# Mutating a nanobody against a DUF86 domain-containing protein

The surface covered by this nanobody lay on the helices of a DUF86 domain-containing protein from Actinomycetes. It mixed aliphatic side chains with glutamates, aspartates and arginines.

Target sequence: MSRTEPELLRTALLHLDFIDEYASMDLEQSVVVDAIALRLAGMIDALSGLPAPVLDDLFGEDWSAMRGLRNRIAHGYHLVAPEVLRITVIEELPDVREIIESRLRTS

Starting nanobody: QVQLVESGGGLVQPGRSLRLSCAASGYRLFLNYMAWYRQAPGKQRELVASIISNGSTNYADSVKGRFTISRDNGKNTVYLQMNSLKPEDTAVYYCNVFDSDYWGQGTQVTVSS

Folding the sequences together gives this model.
């Protein structure tokens, strides 16, 4: 089934909404961090359905870092330092959300 | 125009030190995790050390106590101080951000008599 750009963007926002919910929990608990990692992978997988020109317009070179994060989660997220995931949630995801929301407002 | 520029490699005798530098440009996000990898001939690239923006570090067992990763706040530069070098440290060293698909040329480190 071919998914439209708005459908993919809204799916990514759904995963971000779950991350926001989990981030209000105790981030020192490994089960909370694991749930966040799963949702991060889901968000990136949804975004990966977008055409390359759209991804380049939205994220530029940061898209390759997002793919890198997805790969670490898929192949060994239990080996990813939990602090990296916590800092990503705090420092990076608000900007990612704004990029996606802005795209939906103008599309 | 992501650029990862590694430098500081060379040929040194066992027991000596080298300091590697890597400048990362072109990223707007996801610079909170930077790492050094190495690849010896015929082997897969392996993680050597990593550092996150809060200063926390992690090391491969084979380099613990000998190598130190550090970063320059706000300059997207990561360093690897390599002390007590051994022949098994011989490899091309690469830096990377979040295991991204972008890789630089690397810098050759050769440890031999």
């Amino acid at each position: 089934m071919s998914r439209t750009e708005p459908e993919l963007l809204r799916t990514a926002l759904l995963h971000l909404d779950f991350i926001d919910e989990y981030a209000s929990m105790d981030l020192e608990q490994s089960v909370v961090v694991d749930a966040i990692a799963l949702r991060l992978a889901g968000m990136i997988d949804a975004l990966s359905g977008l055409p390359a020109p759209v991804l380049d317009d939205l994220f530029g070179e940061d898209w390759s870092a997002m793919r890198g994060l997805r790969n670490r989660i898929a192949h060994g997220y239990h080996l990813v330092a939990p602090e990296v995931l916590r800092i990503t949630v705090i420092e990076e995801l608000p900007d990612v959300r704004e990029i996606i929301e802005s795209r939906l407002r103008t599309s | 125009q992501v650029q990862l520029v590694e430098s500081g490699g060379g040929l040194v005798q066992p027991g000596r030190s080298l300091r590697l530098s890597c400048a990362a440009s072109g990223y707007r996000l996801f610079l909170n995790y930077m790492a050094w990898y190495r690849q010896a001939p015929g082997k897969q690239r392996e993680l050597v050390a990593s550092i996150i923006s809060n200063g926390s570090t992690n090391y491969a067992d084979s380099v613990k106590g000998r190598f130190t990763i550090s970063r320059d706040n706000g300059k997207n530069t990561v360093y690897l101080q390599m002390n007590s070098l051994k022949p098994e440290d011989t490899a091309v060293y690469y830096c990377n951000v979040f295991d991204s698909d972008y890789w630089g040329q690397g810098t050759q480190v050769t440890v031999s008599s």

All structures and changes in binding were computed, and none was measured. Each candidate was made from the baseline, the best design up to that point, and compared with it. Numbering is sequential along each chain rather than by an antibody scheme, and residues belong to the nanobody unless marked as the target's.

## F30Y/F98L

F30Y in CDR1 and F98L in CDR3 were together predicted to impair binding, and both were dropped. One added a hydroxyl and the other removed an aromatic ring. Neither this candidate nor the starting design could be placed reliably on the target, so contacts offered no explanation.

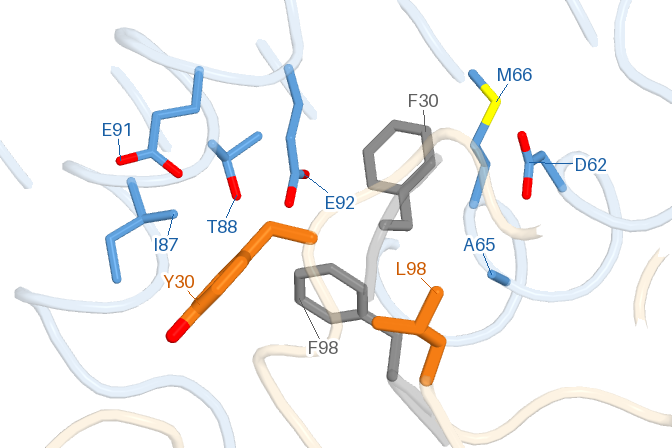
F30Y/F98L, with old side chains in gray, new ones in orange and target D62, A65, M66, I87, T88, E91 and E92 in blue. Here and below, any dashes link polar atoms that lie close in one sampled model; the text follows the consensus of the predictions, so the two can differ.

## Y33W/D99E

The calculation favored Y33W/D99E, which became the baseline. A well-defined pose emerged, with W33 in CDR1 lying against target R72 and V84, and E99 in CDR3 forming a salt bridge to the same arginine. The broader ring and the longer acid may both have helped, but neither was tried alone.

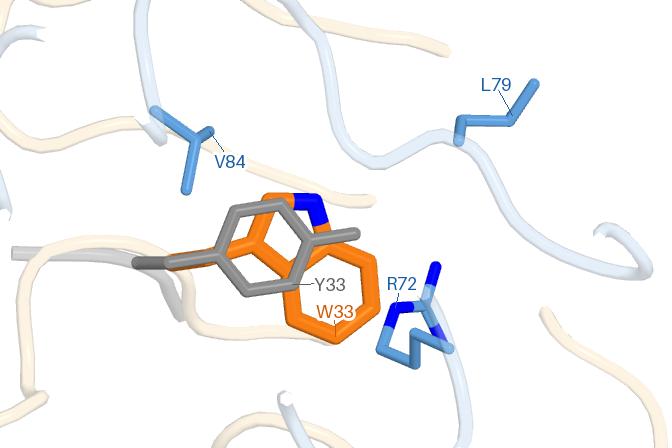
Y33W with target R72, L79 and V84.

## N32D

N32D in CDR1 was computed to be unfavorable. The asparagine had touched target I87 and hydrogen-bonded to target T88 and E92, whereas the candidate had no dependable pose. Aspartate lacks the amide's hydrogen-bond donor and probably repelled that glutamate.

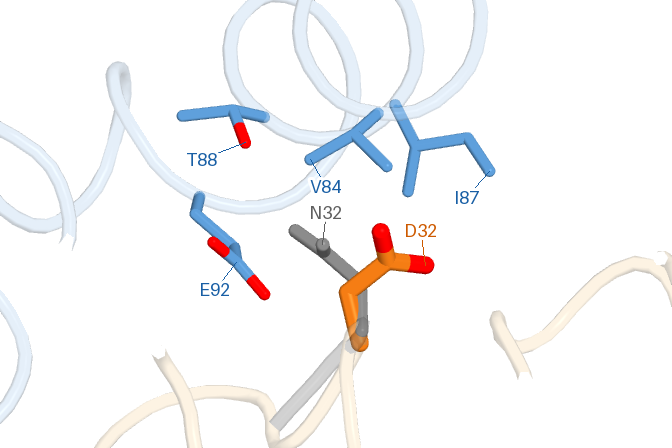
N32D laid onto the earlier design's pose, with target V84, I87, T88 and E92.

## F98L

On its own, F98L was expected to give a weaker binder. The ring had covered target G68, L69, R72 and V84, and with leucine the placement became uncertain. A shorter, branched side chain may have been unable to span this patch.

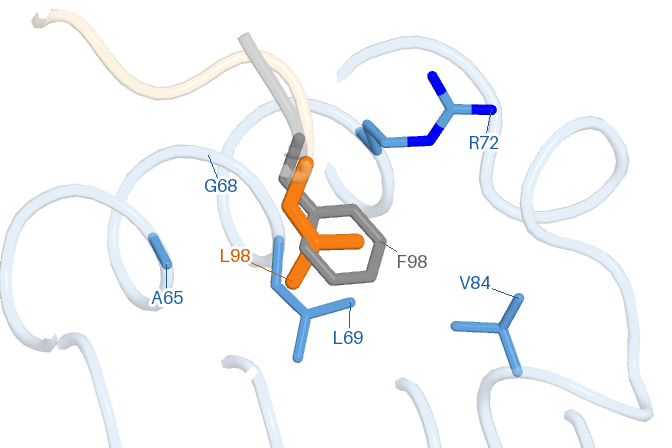
F98L with target A65, G68, L69, R72 and V84.

## F30L

F30L was disfavored by the calculation. F30 had nestled against target M66, L69, E92 and V96, with its backbone hydrogen-bonded to the glutamate. The candidate lacked a reliable pose, suggesting that this largely nonpolar site needed more bulk than leucine supplied.

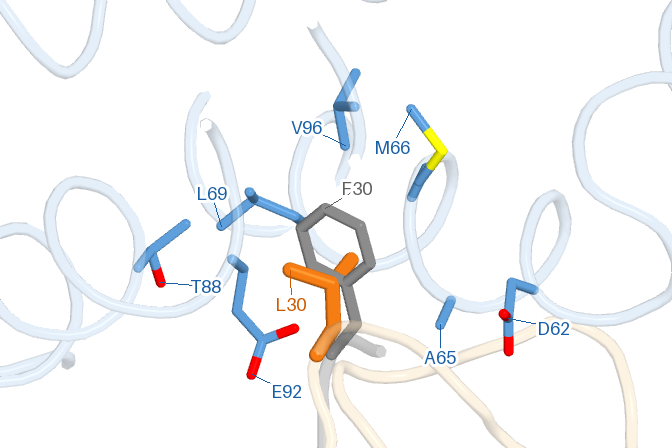
F30L with target D62, A65, M66, L69, T88, E92 and V96.

## L31T

L31T in CDR1 was predicted to improve binding greatly and was carried forward. Both side chains only grazed target E92, and R28 lost a hydrogen bond to the backbone of target F59, so the contacts did not explain the gain. A small polar residue may simply have suited the loop better.

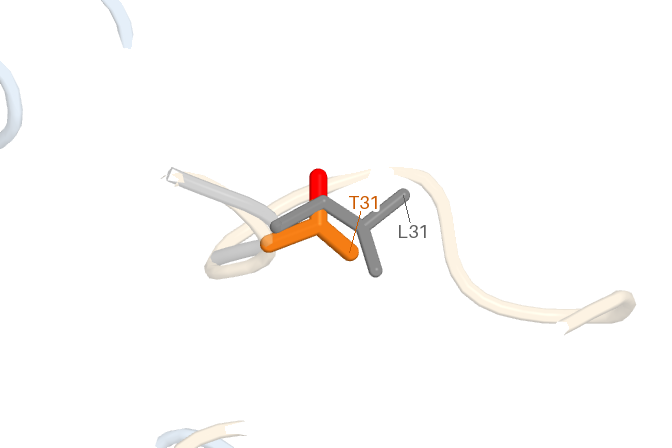
L31T, with no target residue near enough to be drawn.

## I52T

I52T in CDR2 was computed to be strongly unfavorable. Isoleucine had rested on target V84, and the candidate could not be positioned with confidence. Threonine kept the branching but was smaller and more polar, probably a poor partner for valine.

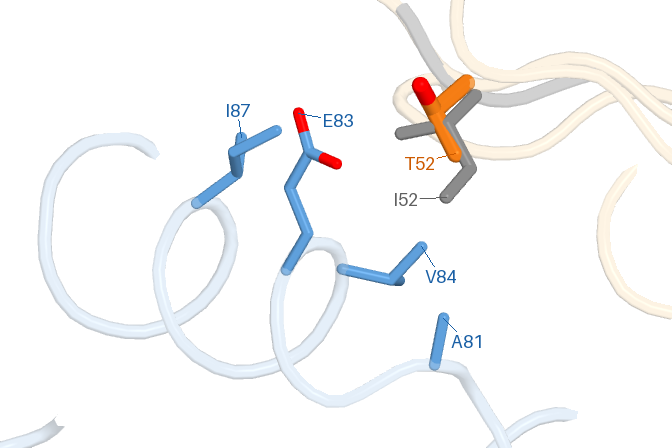
I52T with target A81, E83, V84 and I87.

## Y27F

With Y27F in CDR1, the nanobody was expected to be a much weaker binder. Tyrosine had lain against target E61 and A65, while phenylalanine merely brushed target D62. F30 and F98 also shifted onto target A65, leaving target L69 and G68 respectively. The hydroxyl may therefore have helped to seat more than its own ring.

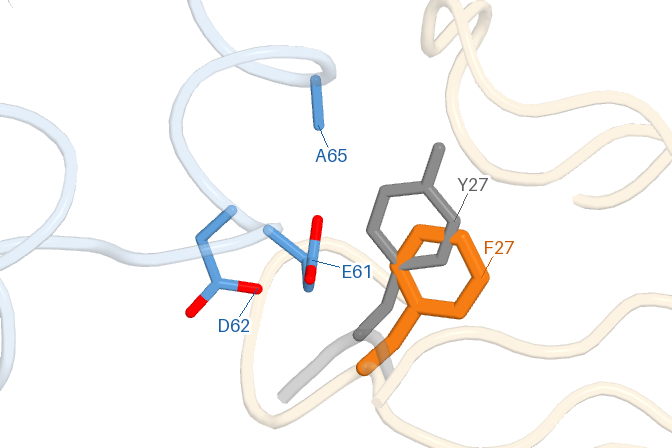
Y27F with target E61, D62 and A65.

## N32S

The calculation heavily disfavored N32S. Serine kept the hydrogen bond to target E92 but lost the one to target T88 and the packing against target I87. Contacts also rearranged along CDR1, with F30 leaving target L69. Taken with N32D, this suggested a need for both the reach and the neutral amide of asparagine.

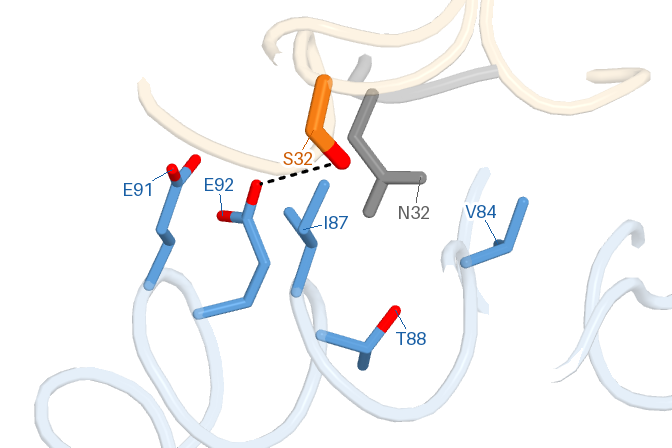
N32S with target V84, I87, T88, E91 and E92.

## L29V

L29V in CDR1 was predicted to impair binding severely. Leucine had fitted among target D62, E92 and D95, with a backbone hydrogen bond to the first, and valine left no trustworthy pose. Branching closer to the main chain may have shortened its reach or distorted the loop.

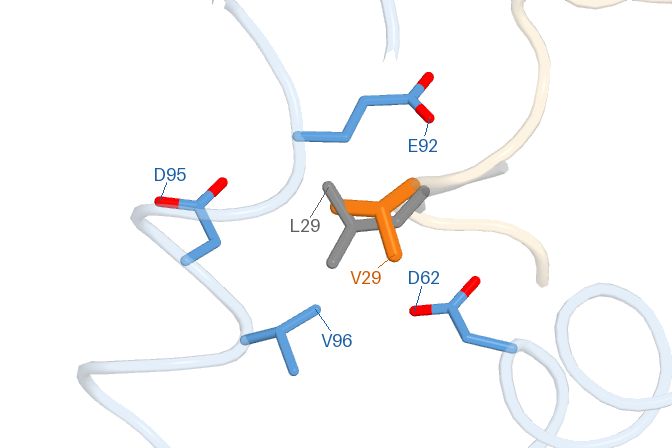
L29V with target D62, E92, D95 and V96.

## F98A

F98A was computed to be highly unfavorable. The ring had contacted target G68, L69 and V84 in the baseline, and without it the pose was poorly defined. A methyl group presumably left that nonpolar patch uncovered.

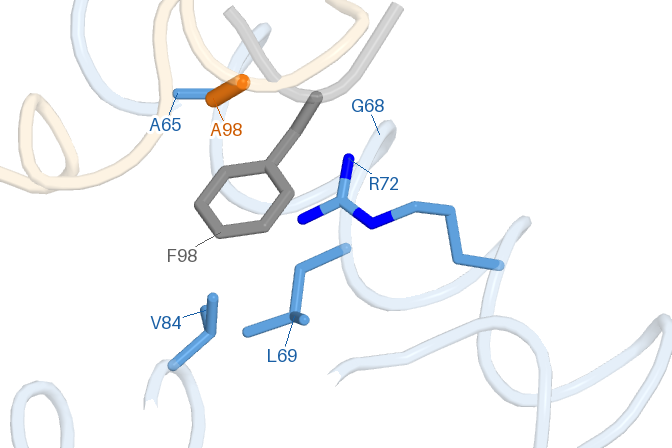
F98A with target A65, G68, L69, R72 and V84.

## S53K

S53K in CDR2 left predicted binding about the same and was not kept. Serine had hardly reached target I87, whereas lysine formed a salt bridge with target E91. The cost of desolvating and ordering a flexible lysine may have cancelled the attraction.

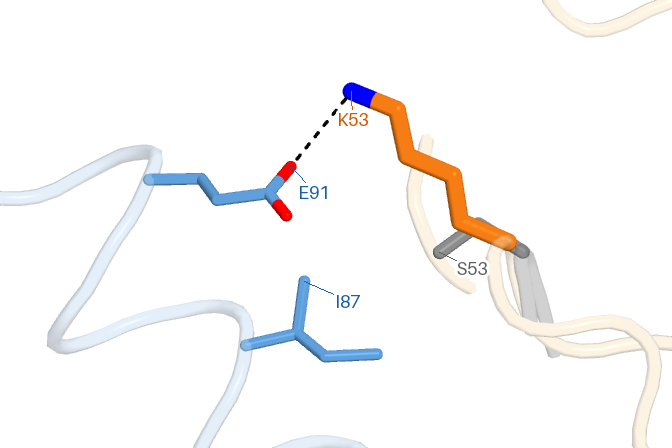
S53K with target I87 and E91.

## R28Y

A weaker binder was expected from R28Y in CDR1. The backbone hydrogen bond to target D62 survived and I52 gained contact with target E83, but Y102 lost its hold on target E61. Removing a positive charge beside an acidic surface was a plausible cause.

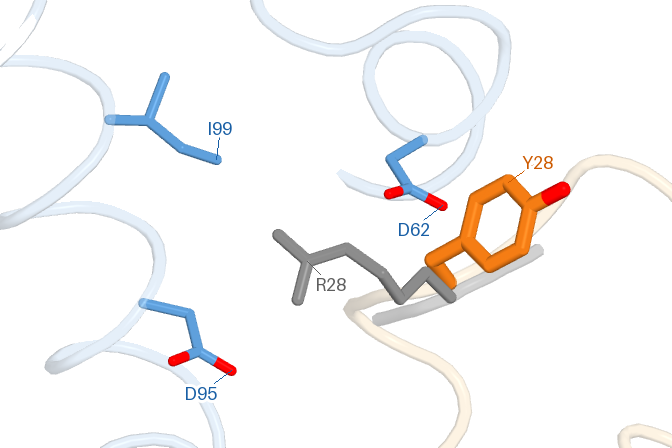
R28Y with target D62, D95 and I99.

## Y102Q

Y102Q in CDR3 was computed to be favorable and joined the baseline. Tyrosine had touched target E61 and S64 and hydrogen-bonded to the glutamate, while glutamine retained only the serine contact. Elsewhere, V97 met target A65 and V2 left target E61. These exchanges did not clearly account for the improvement.

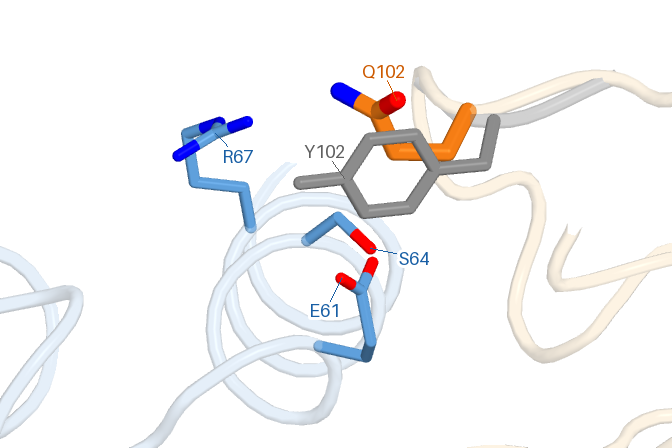
Y102Q with target E61, S64 and R67.

## V97I

The calculation was essentially indifferent to V97I in CDR3, so valine stayed. Either side chain leaned on target A65. E99 gained backbone hydrogen bonds to target G68 and N71, and F30 reached target L93, while N54 left target I87, all without a clear net benefit.

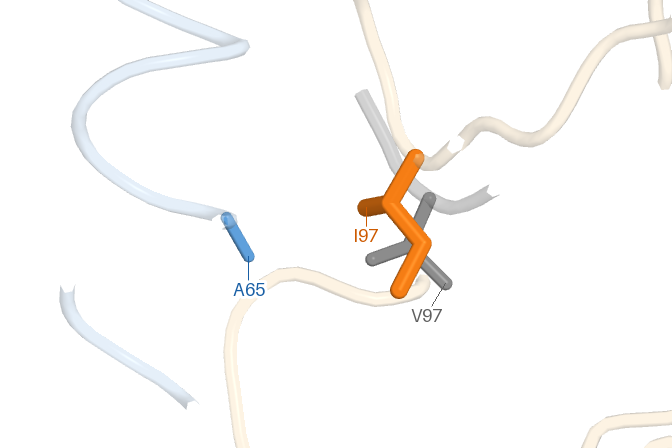
V97I with target A65.

## F98T

F98T was predicted to impair binding markedly. Threonine reached only target A65, giving up the ring's contacts with target G68, L69 and V84. As with alanine, the side chain seemed too short to cover the patch.

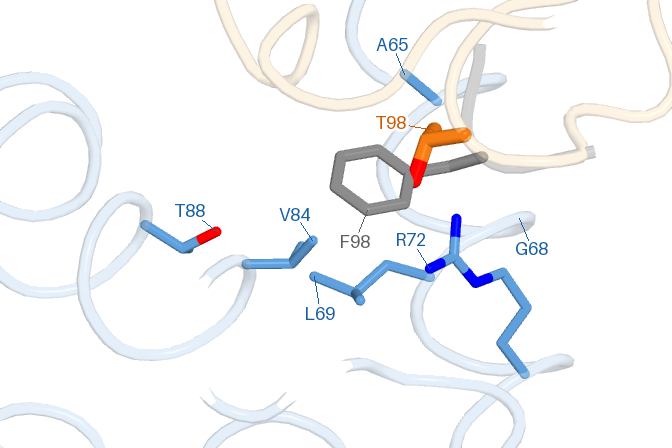
F98T with target A65, G68, L69, R72, V84 and T88.

## R28N

R28N was disfavored by the calculation. In this baseline, arginine formed a salt bridge with target D95, which asparagine lost while preserving the backbone hydrogen bond to target D62. New hydrogen bonds from E99 to target N71 and H75 did not compensate. Like R28Y, this pointed to a role for the positive charge.

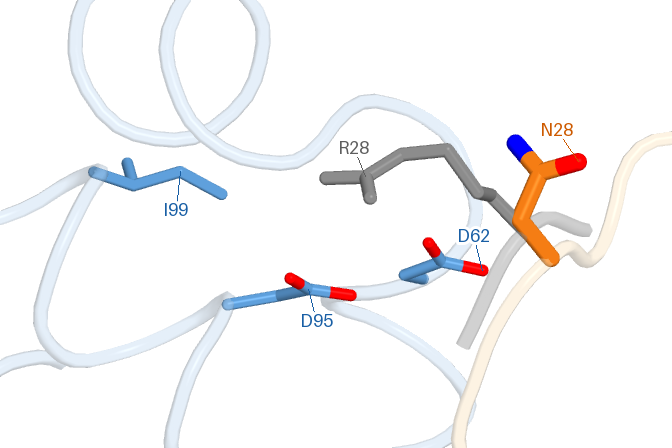
R28N with target D62, D95 and I99.

## F98M

F98M was predicted to improve binding and was kept. Methionine held on to target L69 and V84 and exchanged target G68 for A65. Meanwhile, E99 added packing against target R72, and V97 left target A65. A long, flexible, unbranched side chain probably followed this surface in a way that leucine, alanine and threonine could not.

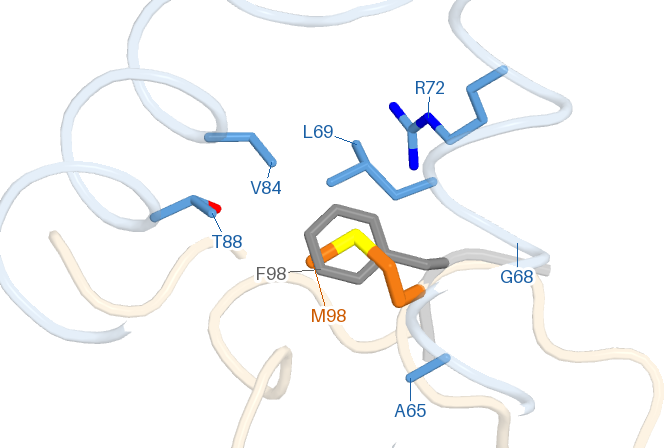
F98M with target A65, G68, L69, R72, V84 and T88.

## L31T/Y33W/F98M/D99E/Y102Q

The best design overall carried L31T/Y33W/F98M/D99E/Y102Q. It had a confidently modelled interface and was expected to be a far stronger binder than the starting nanobody.

Final sequence: QVQLVESGGGLVQPGRSLRLSCAASGYRLFTNWMAWYRQAPGKQRELVASIISNGSTNYADSVKGRFTISRDNGKNTVYLQMNSLKPEDTAVYYCNVMESDQWGQGTQVTVSS

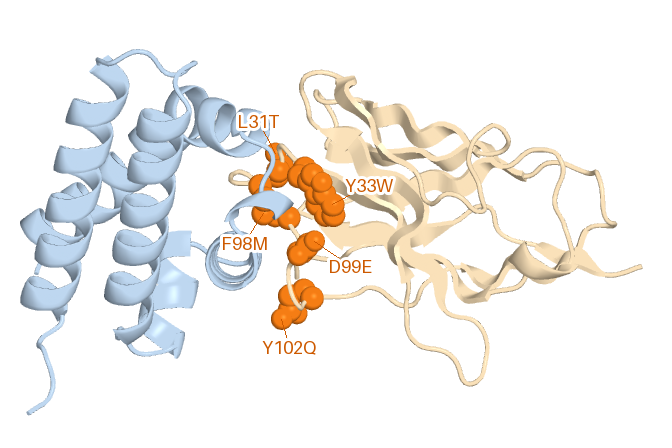
The whole final complex, with the target in pale blue, the nanobody in pale orange and side chains that differ from the start as orange spheres.

## What the predictions favored

CDR1 carried much of the interface. The predictions favored tyrosine at 27, which hydrogen-bonded to target S64 in the final model, a positive charge at 28 facing target D95, and leucine at 29. They also preferred phenylalanine at 30 against target M66, L69 and V96, threonine over leucine at 31, and a neutral amide at 32 beside target T88.

Around target L69 and V84, the preference was for nonpolar side chains with enough reach: isoleucine at 52 and methionine at 98. Tryptophan at 33 and glutamate at 99 were favored as a pair around target R72, and glutamine was preferred to tyrosine at 102.

The changes to avoid were short or branched aliphatic replacements at 98, smaller side chains at 29, 30, 32 or 52, an acid at 32, and loss of the hydroxyl at 27 or the charge at 28. An extra salt bridge from 53 or more bulk at 97 brought no clear predicted gain.